# Reshaping a nanobody against a SnoaL-like protein

The target is a SnoaL-like domain-containing protein from Streptosporangiales.

Target sequence: MKEHMMSREVAKEPRDLSRLFFERVNAGDVGGVVELFEPDAVSRFPDGTLAVGHDQLRAAFEELVASGVEFSAVDDRPSLVNGDLAMTSRHLPIGDVPVEVARRQADGSWRWVLDWANVLTS

Starting nanobody, numbered sequentially along its chain: QVQLVESGGGLVQPGGSLRLSCVDSRSLFSLSVMNWYRQAPGKERELVAALISPSNTKYADSVKGRFTISRDNAKNTVYLQMRDLKPEDTAVYYCNLYVHGYPVKDPWGQGTQVTVSS

Predicted starting complex, target first:
């Protein structure tokens, strides 16, 4: 249970989520990537398949890390925030826009609840 | 790191055909989208074709009906079949990979030159 005893940075603002995702994927930290999502979050991947909940997300991100891919940093566009909900997005150099919905947690941190990886090319 | 190697370019007459290949030295990942881009001299790199899934492909308007993107998973290879080539298709062609909405570090190979001239 070593990971549960370690203090990981939490997303204090919605825009922290994409930075943490990039950093944790590049570090091979699948558990840390999954923690950026709520337990029942839904991700729609580029090929249109869905990952529903932490077990399916973990399986997908284990494959991602095992592929050896390394991501470049990309800055978020300004988040759109209403109360405990935020929409996060970024414009990729290749012309696509990933869009996510995040929710404020009880401790004030943010986690993703919906994730649409390739809105323009889907 | 992802390593993509393009091949199959060359000099061809207008109306001719070429098939470009892009080989990923690692296994293709199910979360990835393979694309073909091209860059003509003095112009920005533009998307030519995307293979999002076996049933979901996208093409630039200028190549629809003439170009076909396909994949052979056994060979870790994506193809761009180009037919009815025109001088306007002259460019360096690049394959590119993106995964889960983020650009892959160093996503471009050296490209393969296609020249269409009479």
């Amino acid at each position: 249970m070593k990971e549960h005893m370690m203090s990981r940075e939490v997303a204090k603002e919605p825009r922290d989520l994409s930075r943490l995702f990039f950093e944790r994927v590049n570090a091979g930290d699948v558990g840390g990537v999954v923690e950026l999502f709520e337990p029942d979050a839904v991700s729609r991947f580029p090929d249109g398949t869905l990952a529903v909940g932490h077990d399916q997300l973990r399986a997908a991100f284990e494959e991602l890390v095992a592929s050896g891919v390394e991501f470049s940093a990309v800055d978020d566009r300004p988040s759109l925030v209403n109360g405990d909900l935020a929409m996060t997005s970024r414009h990729l150099p290749i012309g696509d826009v990933p869009v996510e919905v995040a929710r404020r947690q009880a401790d004030g941190s943010w986690r993703w609840v919906l994730d649409w990886a390739n809105v323009l090319t889907s | 790191q992802v390593q993509l190697v393009e091949s199959g370019g060359g000099l061809v007459q207008p109306g001719g055909s070429l098939r470009l290949s892009c080989v990923d030295s690692r296994s293709l990942f199910s979360l990835s989208v393979m694309n073909w881009y091209r860059q003509a001299p003095g112009k920005e790199r533009e998307l030519v074709a995307a293979l999002i899934s076996p049933s979901n492909t996208k093409y630039a308007d200028s190549v629809k009906g003439r170009f076909t993107i396909s994949r052979d998973n056994a060979k870790n290879t994506v193809y761009l079949q180009m037919r009815d080539l025109k001088p306007e298709d002259t460019a360096v062609y690049y394959c590119n990979l993106y995964v889960h909405g983020y650009p892959v570090k160093d996503p471009w190979g050296q490209g393969t030159q296609v020249t269409v001239s009479s």

Every structure here is a computed model of target and binder, and every outcome is a prediction from those models, not a measurement.

## The CDR1 and CDR3 loops

Would mutating the binder's Phe29 to Met and Leu31 to Asn loosen its hold on the target? Unlikely; the predicted hold stays about the same. Met29 keeps contact with target Glu63 and Ser67 but not Leu64, while Asn31 gives up leucine's packing against target Phe45, Ala60 and Leu64. The contacts don't explain why this costs so little. The starting design remains the template, the running best on which each mutant is built.

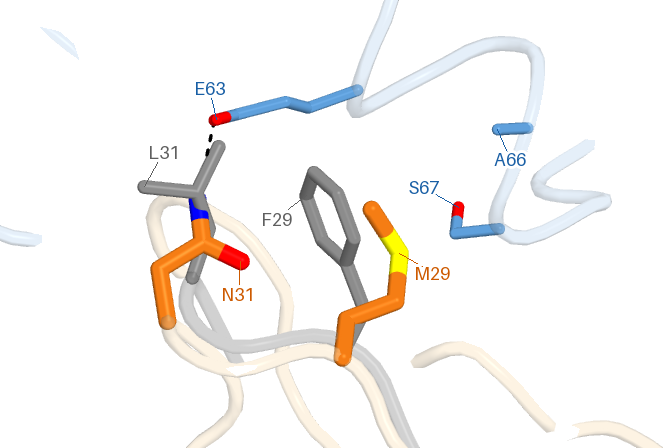
Phe29 to Met and Leu31 to Asn near target Glu63 and Ser67, with the old binder overlaid on the new pose, old side chains gray, new ones orange and target residues blue. Each close-up shows one of several predicted models, with close polar atoms joined by dashes; only those that persist from model to model count as bonds in the text.

What happens to binding when the binder carries Tyr102 to Asp and Lys105 to Gln? Predicted binding deteriorates. In the template, Tyr102 rests against target Ser18, Phe21, Phe71 and Arg90, and Lys105 forms a salt bridge with target Glu70. Removing the ring or the positive charge could hurt, but the mutant cannot be placed reliably, so its contacts are unknown.

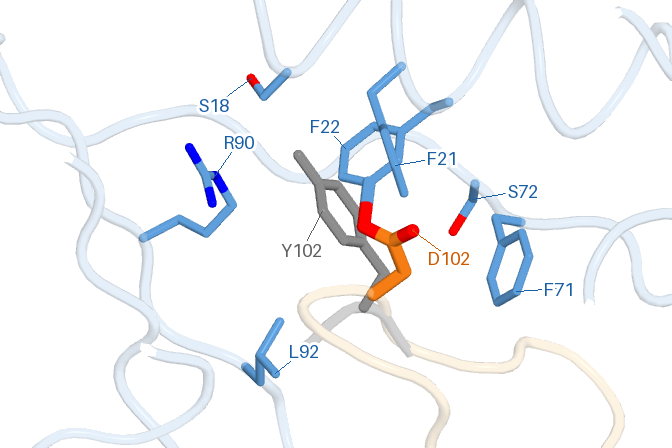
Tyr102 to Asp, with target Ser18, Phe21, Phe71 and Arg90.

Is binding impaired by Arg26 to Ser and Tyr102 to Phe? No, it is predicted to improve. Ser26 only grazes target Ser67, whose backbone the arginine hydrogen-bonded. Phe102 keeps the tyrosine's partners and adds target Phe22, so this aromatic pocket may prefer a ring without a hydroxyl. Elsewhere, binder Leu28 meets target Leu64, and binder Ser30 replaces Ser53 against target Asp47, forming a backbone hydrogen bond. The mutations share the credit, and both enter the template.

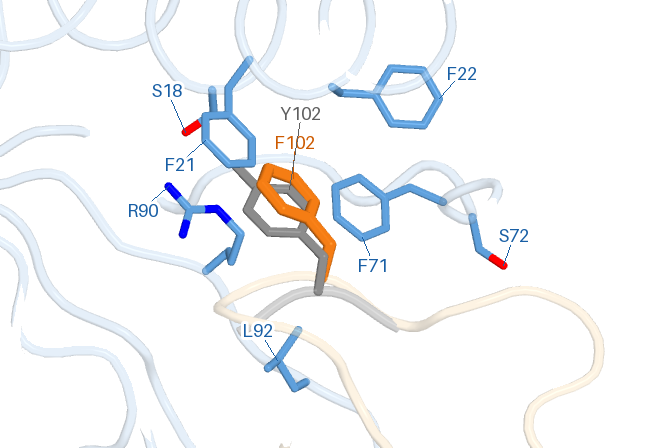
Tyr102 to Phe among target Phe21, Phe22, Phe71 and Arg90.

## Around the target's Asp47 and Pro93

Do Ser26 to Arg and Ser30 to Asn reduce the binder's affinity? No, predicted affinity seems steady. Arg26 leans on target Ser67, and Asn30 still touches target Asp47, though without the backbone hydrogen bond. This hints that position 26 matters little, unless the two changes offset each other. The template keeps both serines.

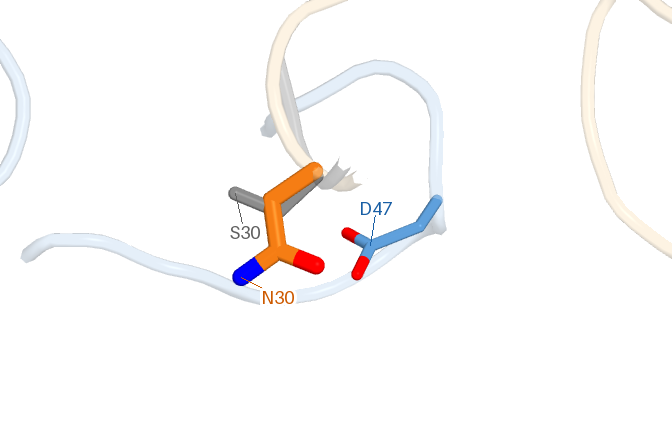
Ser30 to Asn beside target Asp47.

Over in CDR3, does Pro103 to Trp reduce affinity? No, it leaves the computed affinity about as it is. Tryptophan retains the backbone hydrogen bond to target Ser72 and the contact with Pro93, but loses proline's packing against target Ser72 and Val74. A bond between backbones needs no particular side chain, which may explain the tolerance. Proline stays.

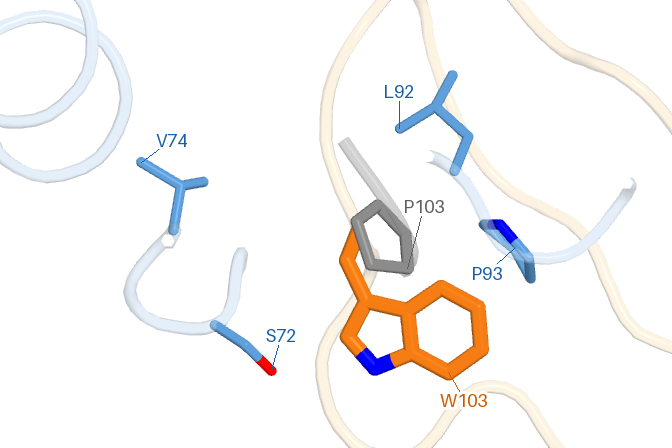
Pro103 to Trp near target Ser72, Val74 and Pro93.

Is it true that Ser30 to Leu would impair recognition of the target? Yes, recognition is predicted to suffer. Leucine touches target Asp47 but lacks serine's backbone hydrogen bond to it. The Asn30 mutant lost that bond without a penalty, so a likelier cause is the placement of a greasy side chain beside a charged one.

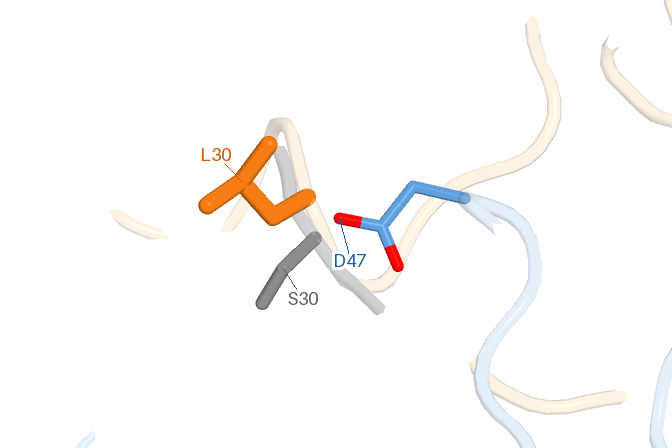
Ser30 to Leu beside target Asp47.

## The middle of CDR3

Would His100 to Leu compromise the binder's hold? Unlikely; the modelled hold tightens. Leucine gives up histidine's hydrogen bond to target Asp115 but still sits against target Phe45 and Phe61. Those rings plausibly favor a nonpolar partner, and a buried hydrogen bond does not always repay the cost of stripping water from polar groups. Binder Gln1 also gains a backbone hydrogen bond with target Gly68. Leu100 joins the template.

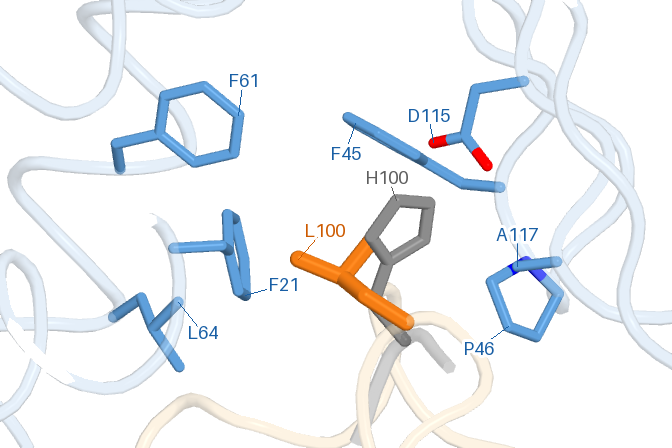
His100 to Leu, with target Phe45, Phe61 and Asp115.

What happens to binding with Leu100 to Met and Val104 to His? It is expected to weaken. Met100 leaves target Phe45 and Phe61 for Pro46, Leu64 and Phe71. His104 merely brushes target Ser67, whereas valine lay against target Val69 and Phe71. The whole binder shifts, and either disturbed hydrophobic contact could be responsible.

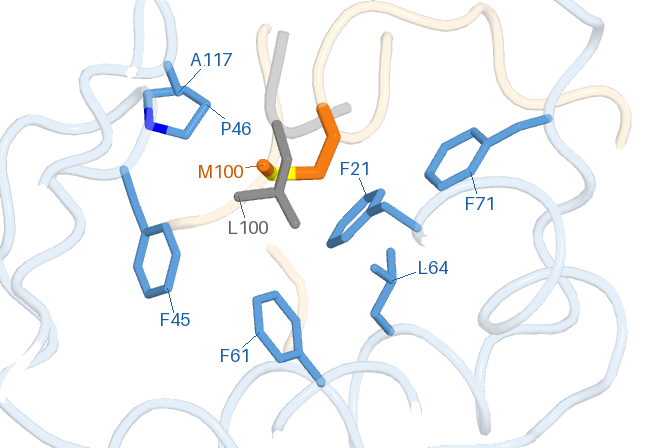
Leu100 to Met among target Phe45, Pro46, Phe61, Leu64 and Phe71.

Is binding impaired by Pro103 to Ile? No, it is preserved in the prediction. Isoleucine trades target Val74 for Pro93 and keeps the backbone hydrogen bond with target Ser72. As with tryptophan, another largely nonpolar side chain seems to serve about equally well, and the template is unchanged.

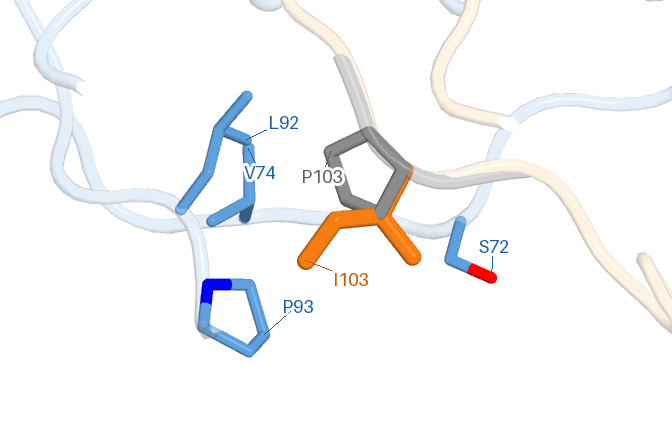
Pro103 to Ile near target Ser72, Val74 and Pro93.

Do Ser32 to Gly and Pro103 to Arg reduce affinity? Yes, predicted affinity falls sharply. Arg103 keeps the backbone bond to target Ser72 but loses the packing against Ser72 and Val74. Binder residue 32 hardly reaches target Pro46 in either form, yet nearby binder Ser30 lets go of target Asp47. This mutant alone cannot tell us which change does the damage.

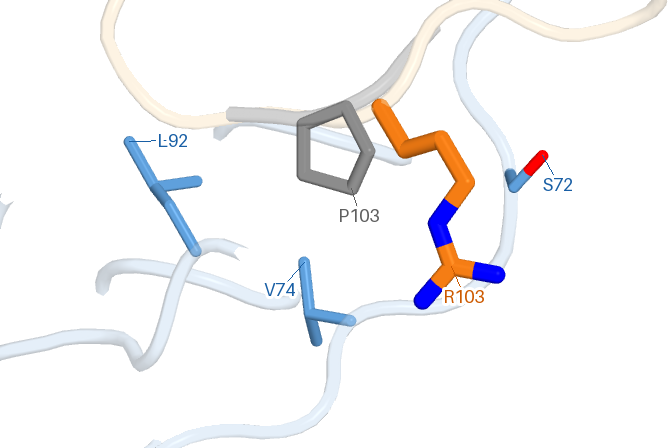
Pro103 to Arg near target Ser72, Val74 and Leu92.

Two residues back along CDR3, does Gly101 to Glu reduce affinity? Yes, it greatly reduces the computed affinity. Glycine makes only light contact with target Arg90, Leu92, Pro98 and Ala117. Glutamate presses on target Pro98 and brings its negative charge close to the target's Glu100 and Asp115. Repulsion probably contributes, and crowding may too.

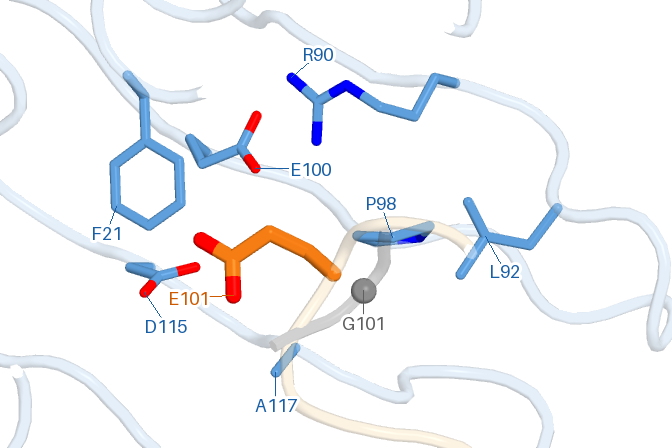
Gly101 to Glu, with target Arg90, Pro98, Glu100 and Asp115.

## CDR1 and the base of CDR3

Is it true that Ser26 to Asn and Leu28 to Trp would impair recognition? Yes, and severely, according to the prediction. Asn26 has no stable partner, and Trp28 only skims target Glu63, whereas leucine nestled against target Ser67 and Val69. The binder shifts, and its Gln1 loses the backbone bonds to target Ser67 and Gly68. Tryptophan may be too bulky here, though its effect is not isolated.

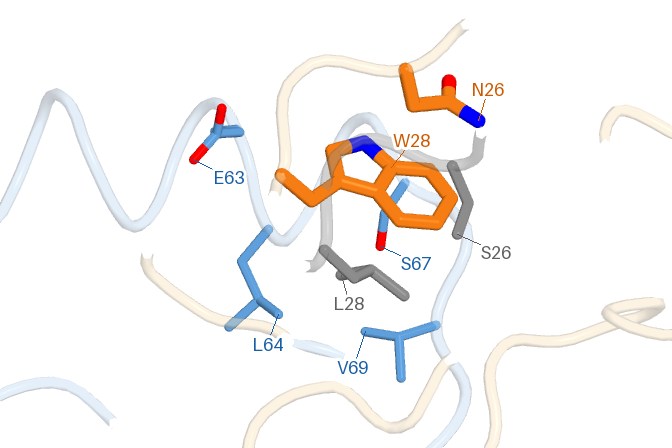
Leu28 to Trp and Ser26 to Asn near target Glu63, Ser67 and Val69.

Would Ser32 to Gly on its own compromise the hold? Yes, the predicted hold is far weaker. The faint contact with target Pro46 is unchanged, but binder Ser30 loses its backbone bond to target Asp47, and binder Ala50 parts from target Ile94. Serine may support a loop shape that flexible glycine cannot maintain. This mutation could account for the earlier result with Arg103, leaving arginine's own effect unknown.

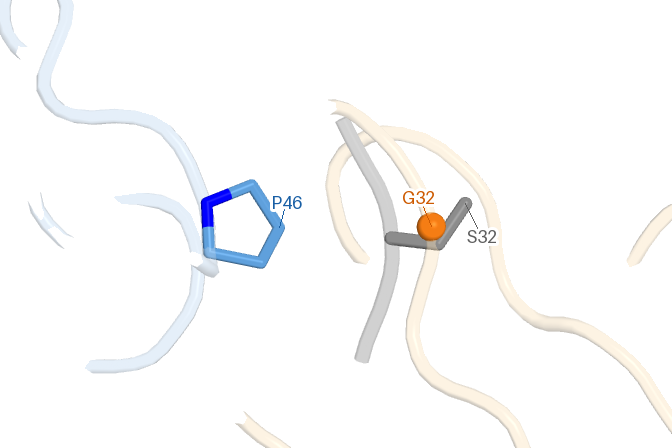
Ser32 to Gly beside target Pro46.

What happens when the binder carries Ser30 to Ile and Tyr98 to Glu? Modelled binding deteriorates. Ile30, like leucine before it, sets a nonpolar group against target Asp47 without the backbone bond. Tyr98 lay along target Leu92, Pro93 and Ile94; glutamate loses Pro93 and, despite a hydrogen bond to the Ile94 backbone, sits near the target's negatively charged Asp96. Either mismatch could contribute.

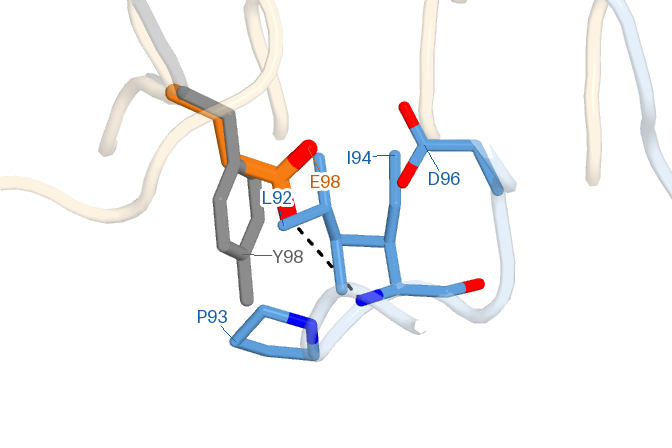
Tyr98 to Glu, with target Leu92, Pro93, Ile94 and Asp96.

## The pocket around the target's Arg90

Is binding impaired by Phe102 to Arg and Pro103 to Tyr? Yes, it is predicted to be much weaker. Arg102 forms a salt bridge with target Glu100, but loses target Ser18 and Phe21 and approaches the like charge of target Arg90. Tyr103 keeps the backbone bond to target Ser72. Since position 103 has already accepted a large ring, suspicion falls mainly on the arginine.

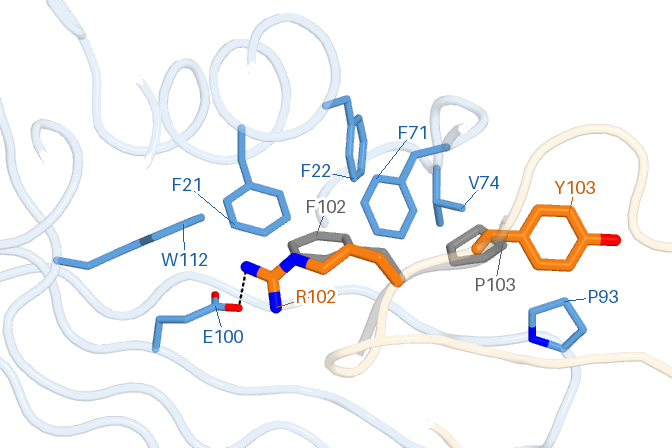
Phe102 to Arg and Pro103 to Tyr, with target Phe22, Phe71, Pro93 and Glu100.

Do Tyr98 to Met and Phe102 to Tyr reduce affinity? Yes, computed affinity drops steeply. Met98 holds on to target Ile94 but not Leu92 or Pro93. Tyr102 hydrogen-bonds to target Arg90 and exchanges target Ser18 and Phe21 for Leu92 and Pro98. The result fits a preference for phenylalanine at 102, although losing the ring at 98 may matter as much.

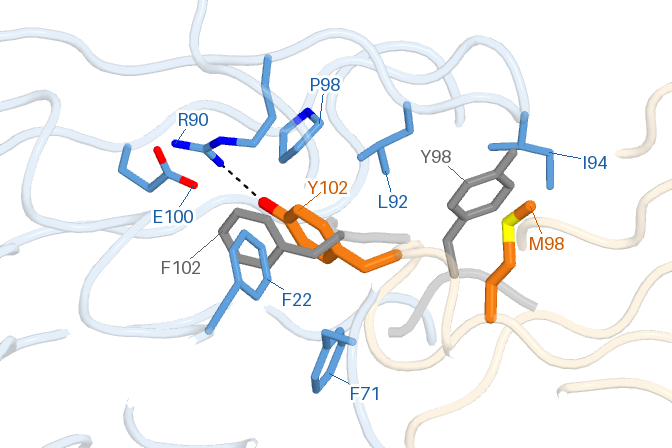
Phe102 to Tyr and Tyr98 to Met, with target Phe22, Arg90, Leu92 and Ile94.

Taken together, do Asn56 to Ala and Gly101 to His reduce affinity? Yes, they lower the predicted affinity by a wide margin. Ala56 loses asparagine's contact with target Leu120. His101 reaches target Phe21 and hydrogen-bonds to target Glu100 and Asp115, yet binder Gln1 and Ser30 lose their backbone bonds to the target. Filling the space beside glycine may unseat other contacts, though the alanine could share the blame.

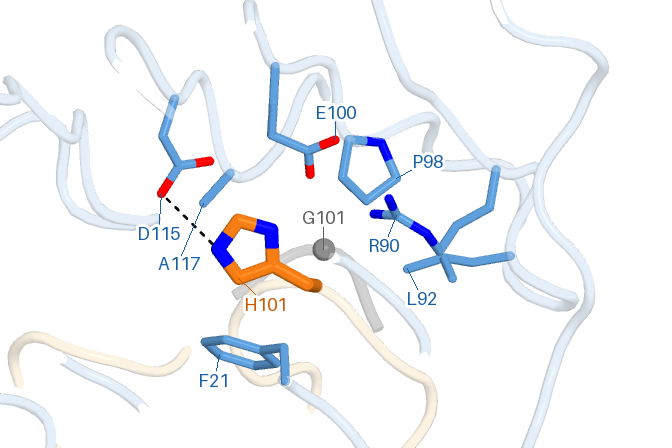
Gly101 to His among target Phe21, Glu100 and Asp115.

## Beside the target's Pro46 and Val69

Is it true that Ser32 to Leu and Val104 to Asp would impair recognition? Yes, predicted recognition is far poorer. The mutant has no trustworthy placement on the target, so any explanation is tentative. Aspartate would put a charge where valine met the nonpolar target Val69 and Phe71, and leucine might distort CDR1 near target Pro46.

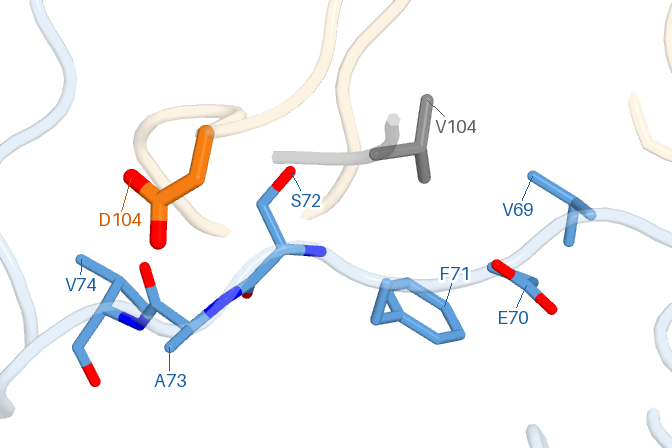
Val104 to Asp, overlaid on the template's pose, near target Val69, Glu70 and Phe71.

Would Val33 to Ile compromise the binder's hold? Unlikely; the hold is predicted to tighten. Both side chains rest on target Pro46, but with isoleucine, binder Ile52 gains contact with target Ile94, and binder Ser53 with target Asn118. The extra carbon may fill a gap and help CDR2 settle. Ile33 enters the template.

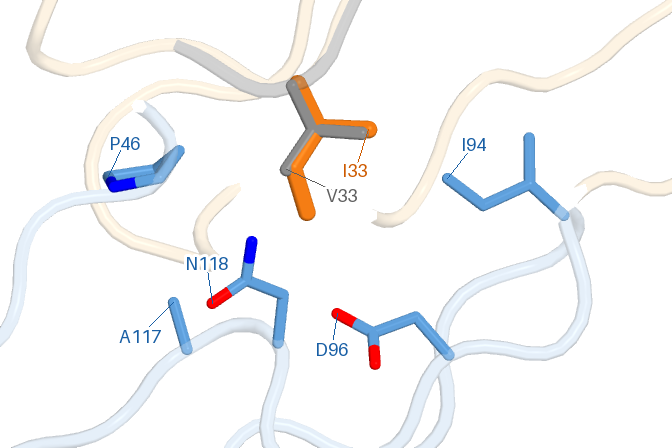
Val33 to Ile, with target Pro46, Ile94 and Asn118.

## What this target wants from a binder

The best design carries Arg26 to Ser, Val33 to Ile, His100 to Leu and Tyr102 to Phe, and is predicted to bind far better than the start.

Final sequence: QVQLVESGGGLVQPGGSLRLSCVDSSSLFSLSIMNWYRQAPGKERELVAALISPSNTKYADSVKGRFTISRDNAKNTVYLQMRDLKPEDTAVYYCNLYVLGFPVKDPWGQGTQVTVSS

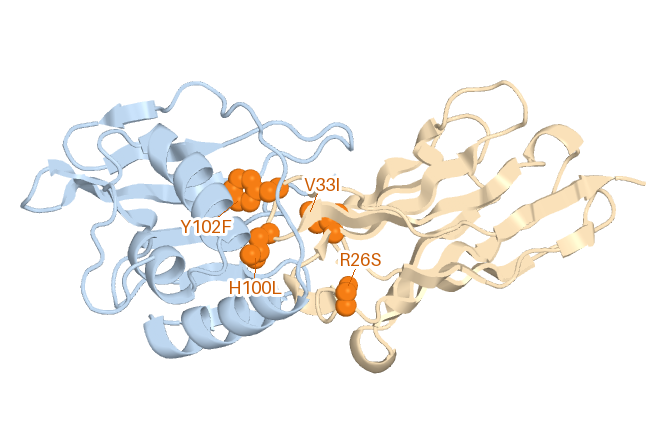
The final complex, with the target pale blue, the binder pale orange and side chains that differ from the start as orange spheres.

The predictions favor a largely hydrophobic CDR3: Leu100 against target Phe45 and Phe61, Phe102 among target Phe21, Phe22 and Phe71, Val104 on target Val69 and Phe71, and Tyr98 along target Leu92 to Ile94. Binder positions 103 and 105 pair with the target's backbone at Ser72 and Glu70, with Lys105 adding a salt bridge. Position 103 accepts proline, isoleucine or tryptophan.

In CDR1, they favor leucine at 28, a small polar residue at 30 facing target Asp47, and isoleucine at 33 on target Pro46. CDR2 adds support through Ile52 on target Ile94 and Asn56 on target Leu120. Binder Ser32 and Gly101 appear worth keeping despite their slight contacts.

The predictions disfavor greasy side chains at binder position 30, glycine at 32 and glutamate at 101. Less certainly, because the evidence comes from paired mutations, they also disfavor extra bulk at 28 and charges at 98, 102 or 104. On this target, the modelled designs fare better with well-fitted nonpolar side chains than with new polar bonds made at the expense of that fit.